# Mutations in an antibody Fv against thioredoxin

The target is thioredoxin from Cyanobacteriota: MSTVPYIKDSEFDSILTYEGPVVVDFTAPWCGPCRKISPLMEQLAEDYKDRVQVVKIDIDADKATAKKYTIRSIPAVLIFKGGELVENIVGVAPYEKFTAALEQQLQG

The starting Fv, with heavy and light chains each numbered sequentially, is: VH: QVQLVQSGAEVKKPGASVKVSCKASGYTFTGHNLNWMRQAPGQGLEWMGWINPAEDKKKYADKFQGRVTFTLDTSISTAYMELSRLRSDDTAVYYCARTDDETESFEYWGQGTLVTVSS VL: DVVMTQSPLSLPVTLGQPASISCRSSQSSDDVYGFTPLHWYLQKPGQSPQLLIYKVSNRYSGVPDRFSGSGSGTDFTLKISRVEAEDVGVYYCMQNLMGIPTFGQGTKLEIK

Co-folded model of the target and the binder:
């Protein structure tokens, strides 16, 4: 059972009001490499429960947010804090890259 | 040892439907998308769509929208393609193929299923 | 809709001689979501297609090194350095941009 929800473009501004980092996984059901990121996002959501919000956007179904942030390649993971983009991790990356980025943001 | 084994050849009348199966083995069925292609006699390859078994999501090529349906039986690792309102120009060999999760190429193909539509 | 155009469509070749097949896309795959998902397949007579080259220039497992791929943007090439009898068949390029694959028309390679 997945704990990382899909959100629609219409929900994006609301999710950015979360007090803490927001991790947005831009993905698609046709994307083979995205299958390597999905388990890492589930792990991230579990390891940072109550401190970080993790969501995903299906760029096939909801195109506006990907266009707004000029997503040119998927998988792409964007990290927001205080409504502002603070990290952009494109492509397949090891879990440690995501945790390092989040720890920097949690330091204040 | 990845294999995709398709159902046997079929002969149909115009206006009928056909359902072709693709049984997967040698890998975790939900770990890869499956694609359907066809090839009319003497013609090139034509993509019909894909199905994502993990999320039960599908995409049909525009040409086939409204006539094609993809379904799954995950308990037997099998995908199905049903094409309705058959016409003589639907005569083709139909293939399933697995998407590679790193390259997005089609590295494994079924053996093909000849569907003949004749009046 | 990305259209893939192959040239030539018919390629008679003398055994042991080189062969070259061109594939041109109607759109650059580099401009949309960062992939160059251009692949080459061989369909031998009476067989299913088989993967030869993935992502422009990478030989699939078991493919002889006489096969090579190159290209960028909209122009891609498959080369066979010395054609052997087992190379007979129809060669297809395929792009898979945004999860919508399209194939070239095919190039039929024959021994003359």
């Amino acid at each position: 059972m997945s704990t990382v929800p899909y959100i629609k473009d219409s929900e994006f501004d609301s999710i950015l009001t979360y007090e803490g980092p927001v991790v947005v996984d831009f993905t698609a059901p046709w994307c083979g490499p995205c299958r390597k990121i999905s388990p890492l996002m589930e792990q991230l959501a579990e390891d940072y429960k109550d401190r970080v919000q993790v969501v995903k956007i299906d760029i096939d179904a909801d195109k506006a947010t990907a266009k707004k942030y000029t997503i040119r390649s998927i998988p792409a993971v964007l990290i927001f804090k205080g409504g502002e983009l603070v990290e952009n991790i494109v492509g397949v990356a090891p879990y440690e890259k995501f945790t390092a980025a989040l720890e920097q943001q949690l330091q204040g | 040892q990845v294999q995709l084994v398709q159902s046997g050849a079929e002969v149909k009348k115009p206006g009928a439907s056909v359902k072709v199966s693709c049984k997967a083995s040698g890998y975790t069925f939900t770990g890869h998308n499956l694609n359907w292609m066809r090839q009319a006699p003497g013609q090139g390859l034509e993509w019909m769509g894909w199905i994502n078994p993990a999320e039960d999501k599908k995409k049909y090529a525009d040409k086939f929208q409204g006539r094609v349906t993809f379904t799954l039986d995950t308990s037997i690792s099998t995908a199905y393609m049903e094409l309705s309102r058959l016409r003589s120009d639907d005569t083709a060999v139909y293939y399933c193929a697995r998407t590679d999760d790193e390259t997005e190429s089609f590295e494994y193909w079924g053996q093909g299923t000849l569907v003949t539509v004749s009046s | 809709d990305v259209v893939m155009t192959q040239s030539p469509l018919s390629l008679p070749v003398t055994l042991g001689q080189p062969a070259s097949i061109s594939c041109r896309s109607s759109q650059s795959s580099d401009d949309v979501y960062g992939f160059t998902p251009l692949h080459w397949y061989l369909q031998k007579p009476g067989q299913s297609p088989q993967l030869l080259i993935y992502k422009v220039s990478n030989r699939y497992s078991g493919v002889p090194d006489r096969f090579s791929g190159s290209g960028s943007g909209t122009d891609f090439t498959l080369k066979i350095s010395r054609v052997e009898a087992e190379d007979v068949g129809v060669y297809y390029c395929m792009q898979n941009l945004m999860g919508i694959p399209t194939f070239g028309q095919g190039t039929k390679l024959e021994i003359k």

All structures and outcomes here are computed predictions, and none has been confirmed by experiment.

1. Problem: Would skipping the variant with arginine in place of light Phe35 and phenylalanine in place of light Met98 mean missing a better binder? Solution: No, predicted binding is about the same, so the starting design remains the reference. Phe35 rests against target Ile74, and Met98 against target Trp30 and Ile59, whereas their replacements only graze the target. This suggests that neither original side chain is essential.

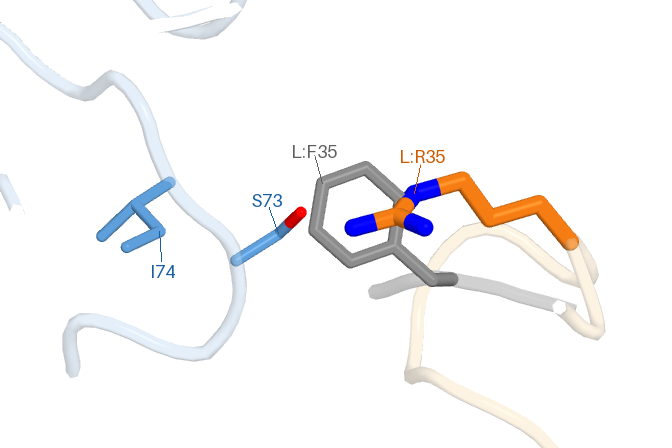
Arginine in place of light Phe35 near target Ser73 and Ile74, with the old side chain gray, the new one orange and target residues blue. These views use one predicted model apiece and draw its polar contacts as dashes; the text counts only contacts that most of the models share.

2. Problem: Predict how tryptophan in place of heavy Asn33 shifts affinity. Solution: Downward; predicted affinity drops sharply. Asn33 hydrogen-bonds to target Arg35 and the backbone of target Pro29, while the variant cannot be placed reliably on the target. A bulky ring probably cannot stand in for this small polar group.

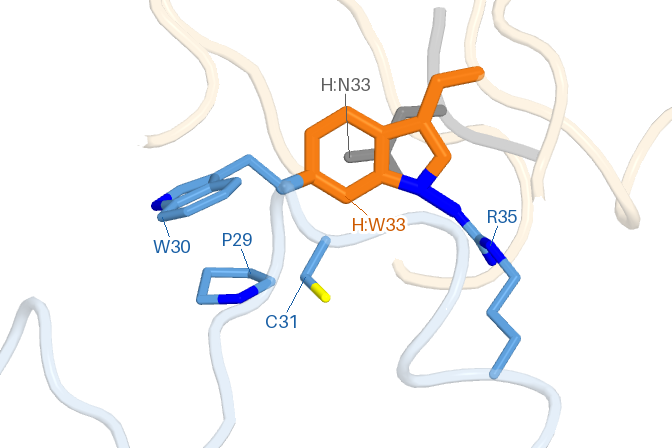
Tryptophan in place of heavy Asn33, with target Pro29, Trp30, Cys31 and Arg35.

3. Problem: Should a variant with glutamine in place of heavy His32 and tryptophan in place of heavy Asp101 bind worse than the reference? Solution: Yes, it is expected to bind worse. Position 32 only brushes target Arg35 either way. Trp101 keeps the contact with target Gly32 and adds Lys36, but heavy Glu104 stops packing against target Pro33. The large ring may disturb its loop, though neither mutation is tested alone.

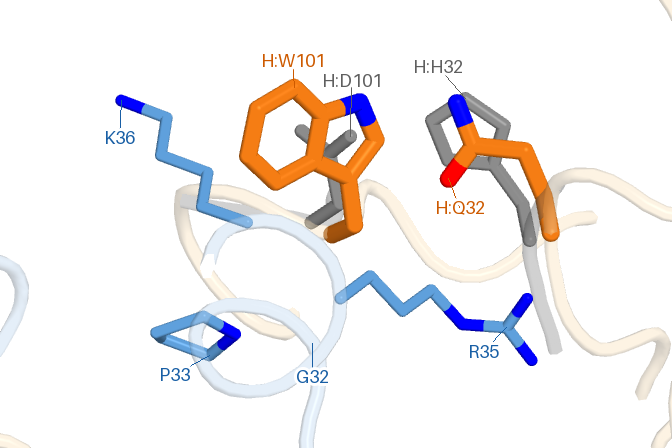
Tryptophan in place of heavy Asp101 and glutamine in place of heavy His32, with target Gly32, Pro33, Arg35 and Lys36.

4. Problem: Will aspartate in place of heavy Glu55, with arginine in place of heavy Glu104, let the binder engage more strongly? Solution: No, modelled binding is far weaker. Glu55 hydrogen-bonds to target Tyr6, while Glu104 hydrogen-bonds to the backbone of target Gly32 and lies against Pro33. The variant has no dependable pose. Shorter reach, reversed charge or both could be responsible.

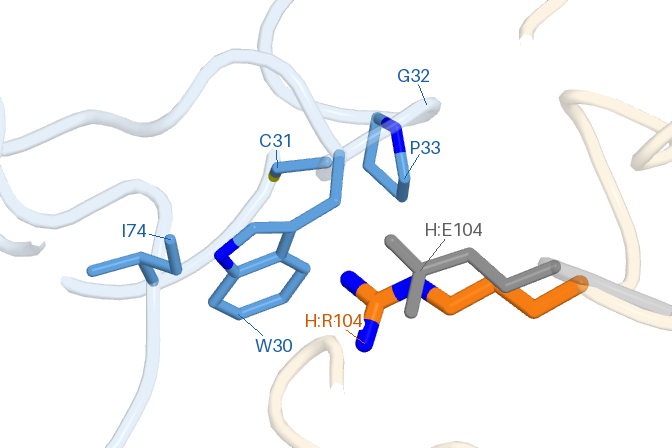
Arginine in place of heavy Glu104, with target Trp30, Gly32, Pro33 and Ile74.

5. Problem: Does tryptophan in place of light Gly99 improve recognition of the target? Solution: No, predicted recognition worsens. Gly99 lightly touches target Trp30, and with tryptophan the binder's placement becomes uncertain. There may be too little room for a ring.

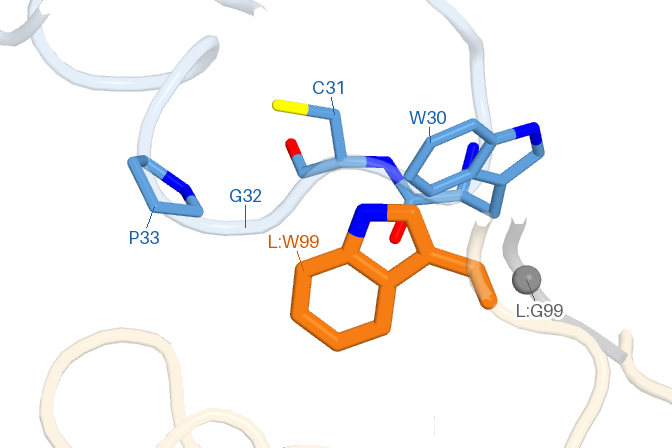
Tryptophan in place of light Gly99, overlaid on the earlier design's pose, with target Trp30 through Pro33.

6. Problem: Does glutamate in place of heavy Ala54, with asparagine in place of heavy Asp101, undermine what the reference does well? Solution: No, predicted binding improves, and this variant becomes the reference. Ala54 scarcely reaches target Arg35, whereas Glu54 forms a salt bridge with it. Asn101 sits against target Gly32 as aspartate does. The new charge pair is a plausible cause, but the two mutations' effects cannot be separated.

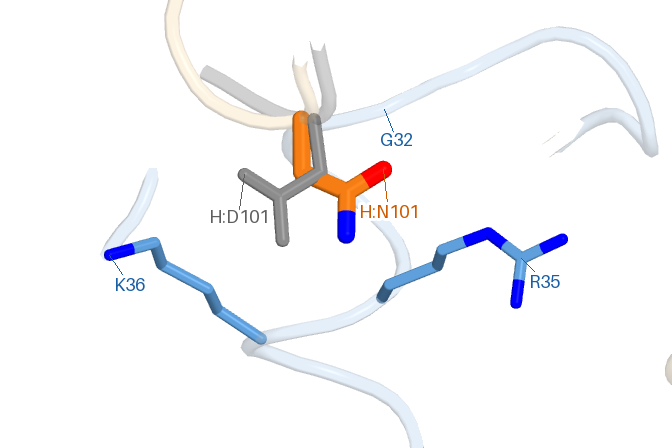
Asparagine in place of heavy Asp101, with target Gly32, Arg35 and Lys36.

7. Problem: Would skipping glycine in place of heavy Asn52 mean missing a better binder? Solution: No, predicted binding declines. Asn52 hydrogen-bonds to target Arg35 and the Pro29 backbone; glycine merely skims Arg35. Heavy Pro53 and Asn101 gain packing against Arg35, but the backbones of heavy Thr30 and Gly31 lose their hydrogen bonds to it, as does heavy Glu55 to target Tyr6. Asn52 appears to organize a wider polar network.

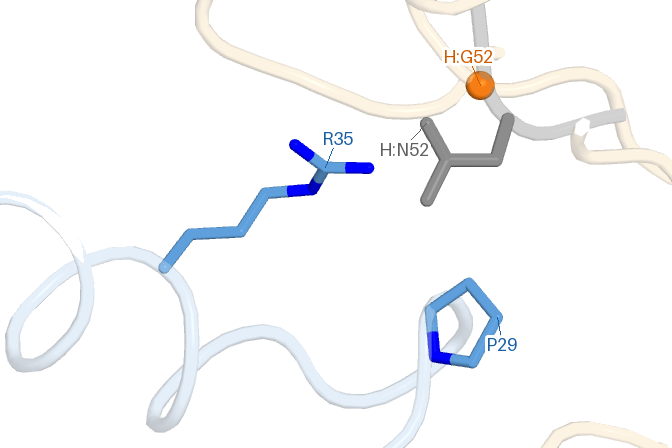
Glycine in place of heavy Asn52, with target Pro29 and Arg35.

8. Problem: Predict how histidine in place of heavy Glu55 shifts affinity. Solution: Downward; computed affinity falls steeply. Glu55 hydrogen-bonds to target Tyr6, and the histidine variant yields no trustworthy pose. Together with variant 4, this suggests that both the length and the acidic tip of glutamate matter, although the aspartate there is not tested alone.

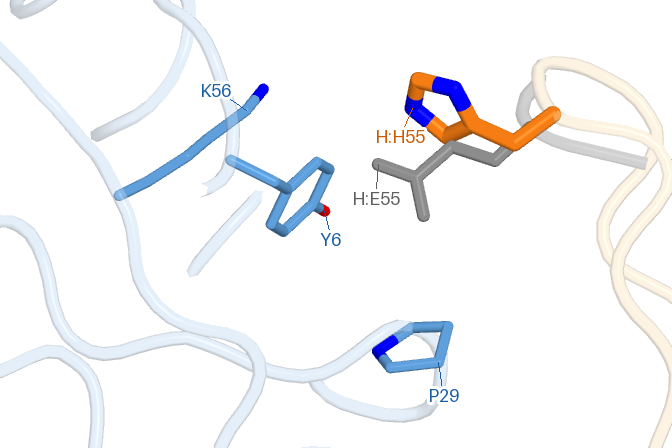
Histidine in place of heavy Glu55, overlaid on the earlier design's pose, with target Tyr6, Pro29 and Lys56.

9. Problem: Should a variant with lysine in place of heavy Thr30 bind worse than the reference? Solution: No, it is expected to bind about equally, and the reference stands. Both residues hydrogen-bond to target Arg35 through their backbone, which probably explains why the side chain matters little. Heavy Asn101 also gains contact with Arg35, without evident benefit.

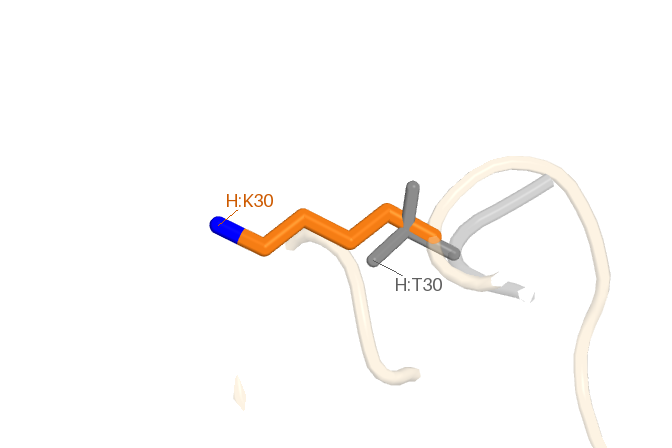
Lysine in place of heavy Thr30, with no target residue close enough to draw.

10. Problem: Will lysine in place of light Met98 let the binder engage more strongly? Solution: Yes, modelled binding strengthens, and this variant becomes the reference. Lysine keeps methionine's packing against target Trp30 but loses Ile59, while heavy Asn101 gains contact with target Arg35. Lysine's carbon stem can cover a ring while its charge may suit nearby target Asp60. No salt bridge appears, however, so the contacts leave the gain largely unexplained.

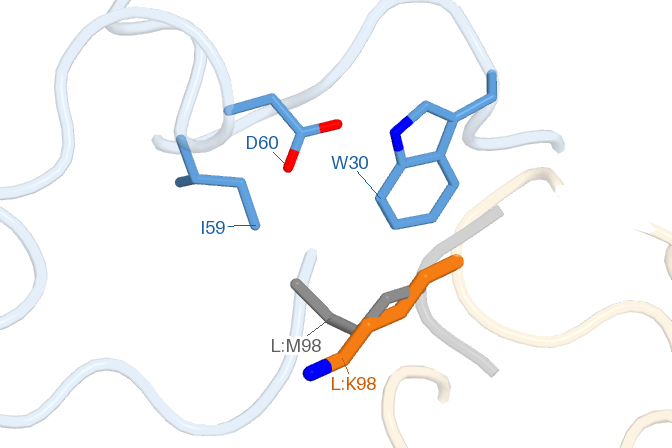
Lysine in place of light Met98, with target Trp30, Ile59 and Asp60.

11. Problem: Does arginine in place of heavy Asn101 improve recognition? Solution: No, predicted recognition is about unchanged, so asparagine stays. Arginine adds target Lys36 to the contacts with Gly32 and Arg35, and heavy Glu54 gains a hydrogen bond to target Ser38. Meanwhile, heavy Thr30 and Asn33 lose their hydrogen bonds to Arg35, and heavy Lys57 loses its salt bridge to target Asp58. Gains and losses may cancel.

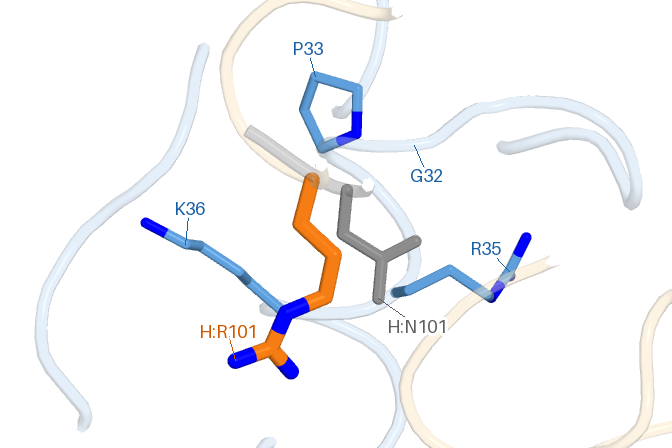
Arginine in place of heavy Asn101, with target Gly32, Pro33, Arg35 and Lys36.

12. Problem: Does tryptophan in place of light Gly99, now beside light Lys98, undermine what the reference does well? Solution: Yes, it severely undermines predicted binding. Glycine's glancing contact with target Trp30 again gives way to an unreliable pose. The mutations adopted since variant 5 apparently create no room here.

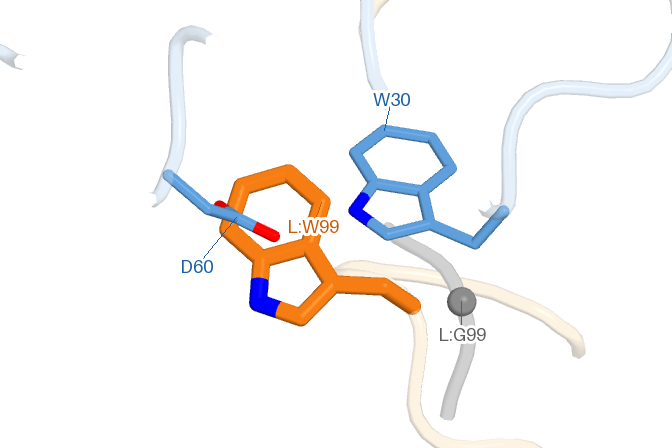
Tryptophan in place of light Gly99, with target Trp30 and Asp60.

13. Problem: Would skipping valine in place of light Gly99 mean missing a better binder? Solution: No, predicted binding declines greatly. Valine packs against target Trp30, which glycine only grazes; heavy Glu104 gains packing with target Gly32, and light Tyr33 with target Ile74. These added contacts do not explain the loss. Since tryptophan also fares poorly, the loop may need glycine's small size or backbone freedom.

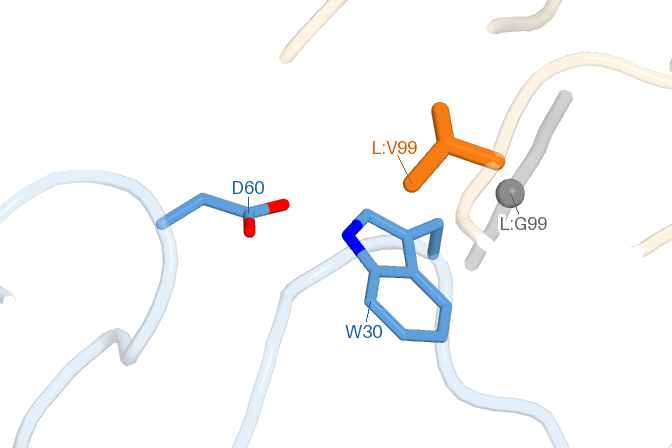
Valine in place of light Gly99, with target Trp30 and Asp60.

14. Problem: Predict how serine in place of light Asp31, with phenylalanine in place of light Tyr33, shifts affinity. Solution: In neither direction; expected affinity is about the same, and the reference stands. Asp31's backbone hydrogen bond to target Ser73 gives way to a faint contact with Arg72. Either ring at position 33 lies against target Trp30, Cys31 and Pro33, so the tyrosine hydroxyl seems dispensable.

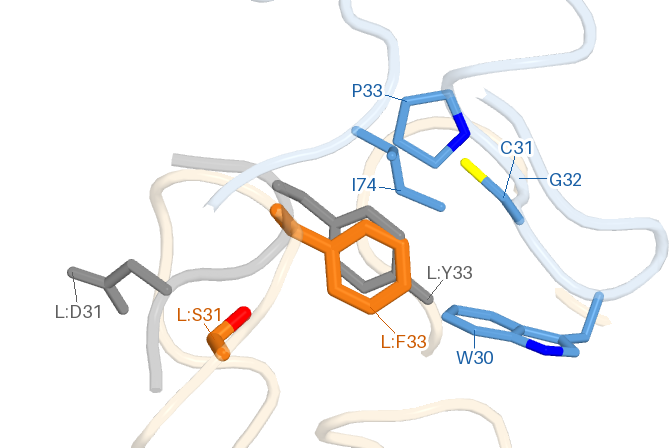
Phenylalanine in place of light Tyr33 and serine in place of light Asp31, with target Trp30 through Pro33 and Ile74.

15. Problem: Should a variant with aspartate in place of light Val32 bind worse than the reference? Solution: No, it is predicted to bind better and becomes the reference. Valine packs against target Trp30 and Ile74 and shares a backbone hydrogen bond with Ile74, whereas aspartate makes no lasting contact. Heavy Glu54 gains a hydrogen bond to target Ser38, and heavy Asn101 and Glu104 gain packing with target Lys36 and Gly32, respectively. The heavy Thr30, Asn33 and Lys57 bonds lost in variant 11 disappear here too. The binder may settle differently, but the contacts do not clearly explain the gain.

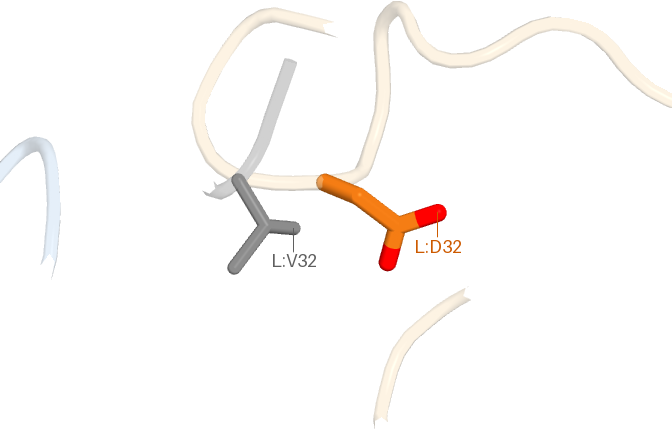
Aspartate in place of light Val32, with the old binder overlaid on the new pose and no target residue close enough to draw.

16. Problem: Will aspartate in place of heavy Asn101, with glycine in place of light Asp32, let the binder engage more strongly? Solution: No, modelled binding is much weaker. Position 101 keeps target Arg35 but loses Gly32 and Lys36, while the new glycine just brushes target Arg72. Heavy Glu54 loses its bond to target Ser38, and light Lys98 its packing against target Trp30. Hydrogen bonds regained from heavy Thr30, Asn33 and Asn52 to Arg35 apparently do not compensate. Either mutation could be responsible.

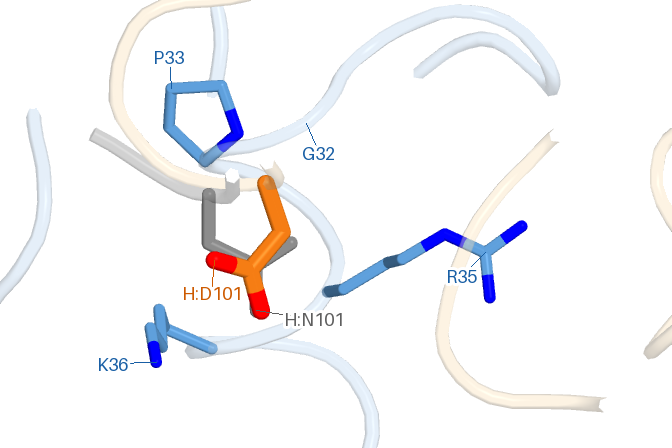
Aspartate in place of heavy Asn101, with target Gly32, Pro33, Arg35 and Lys36.

The best design is variant 15, which has a confidently modelled interface and is predicted to bind far better than the start. It carries heavy Glu54 and Asn101 with light Asp32 and Lys98: VH: QVQLVQSGAEVKKPGASVKVSCKASGYTFTGHNLNWMRQAPGQGLEWMGWINPEEDKKKYADKFQGRVTFTLDTSISTAYMELSRLRSDDTAVYYCARTDNETESFEYWGQGTLVTVSS VL: DVVMTQSPLSLPVTLGQPASISCRSSQSSDDDYGFTPLHWYLQKPGQSPQLLIYKVSNRYSGVPDRFSGSGSGTDFTLKISRVEAEDVGVYYCMQNLKGIPTFGQGTKLEIK

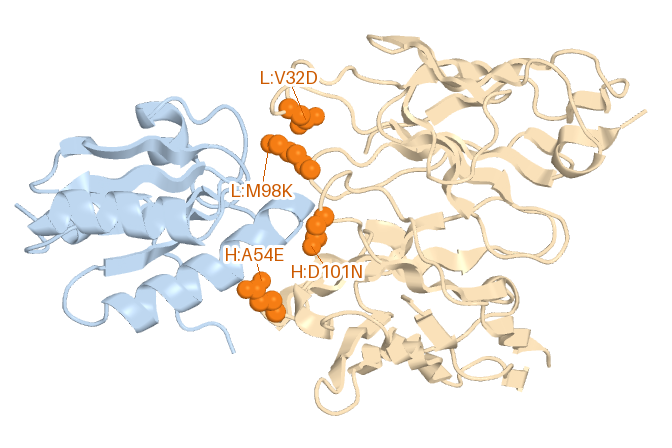
The final complex, with the target pale blue, the binder pale orange and side chains that differ from the start as orange spheres.

The predictions favor an interface carried mainly by the heavy chain. Small amides at heavy 33 and 52 hydrogen-bond to the backbone of target Pro29, while heavy Trp50 covers target Pro29 and Trp30. Glutamates suit the surrounding polar and basic surface: heavy 54 meets target Arg35 and Ser38, heavy 55 meets Tyr6 and Lys56, heavy 102 meets Lys36, and heavy 104 meets the Gly32 backbone. Asparagine and arginine serve about equally at heavy 101.

On the light chain, the predictions favor lysine at 98 against target Trp30, glycine at 99, and aspartate over valine at 32, with either tyrosine or phenylalanine tolerated at 33. They disfavor a bulky ring at heavy 33, removing the side chain at heavy 52, replacing heavy Glu55 and enlarging light Gly99, even where the larger residue adds contact.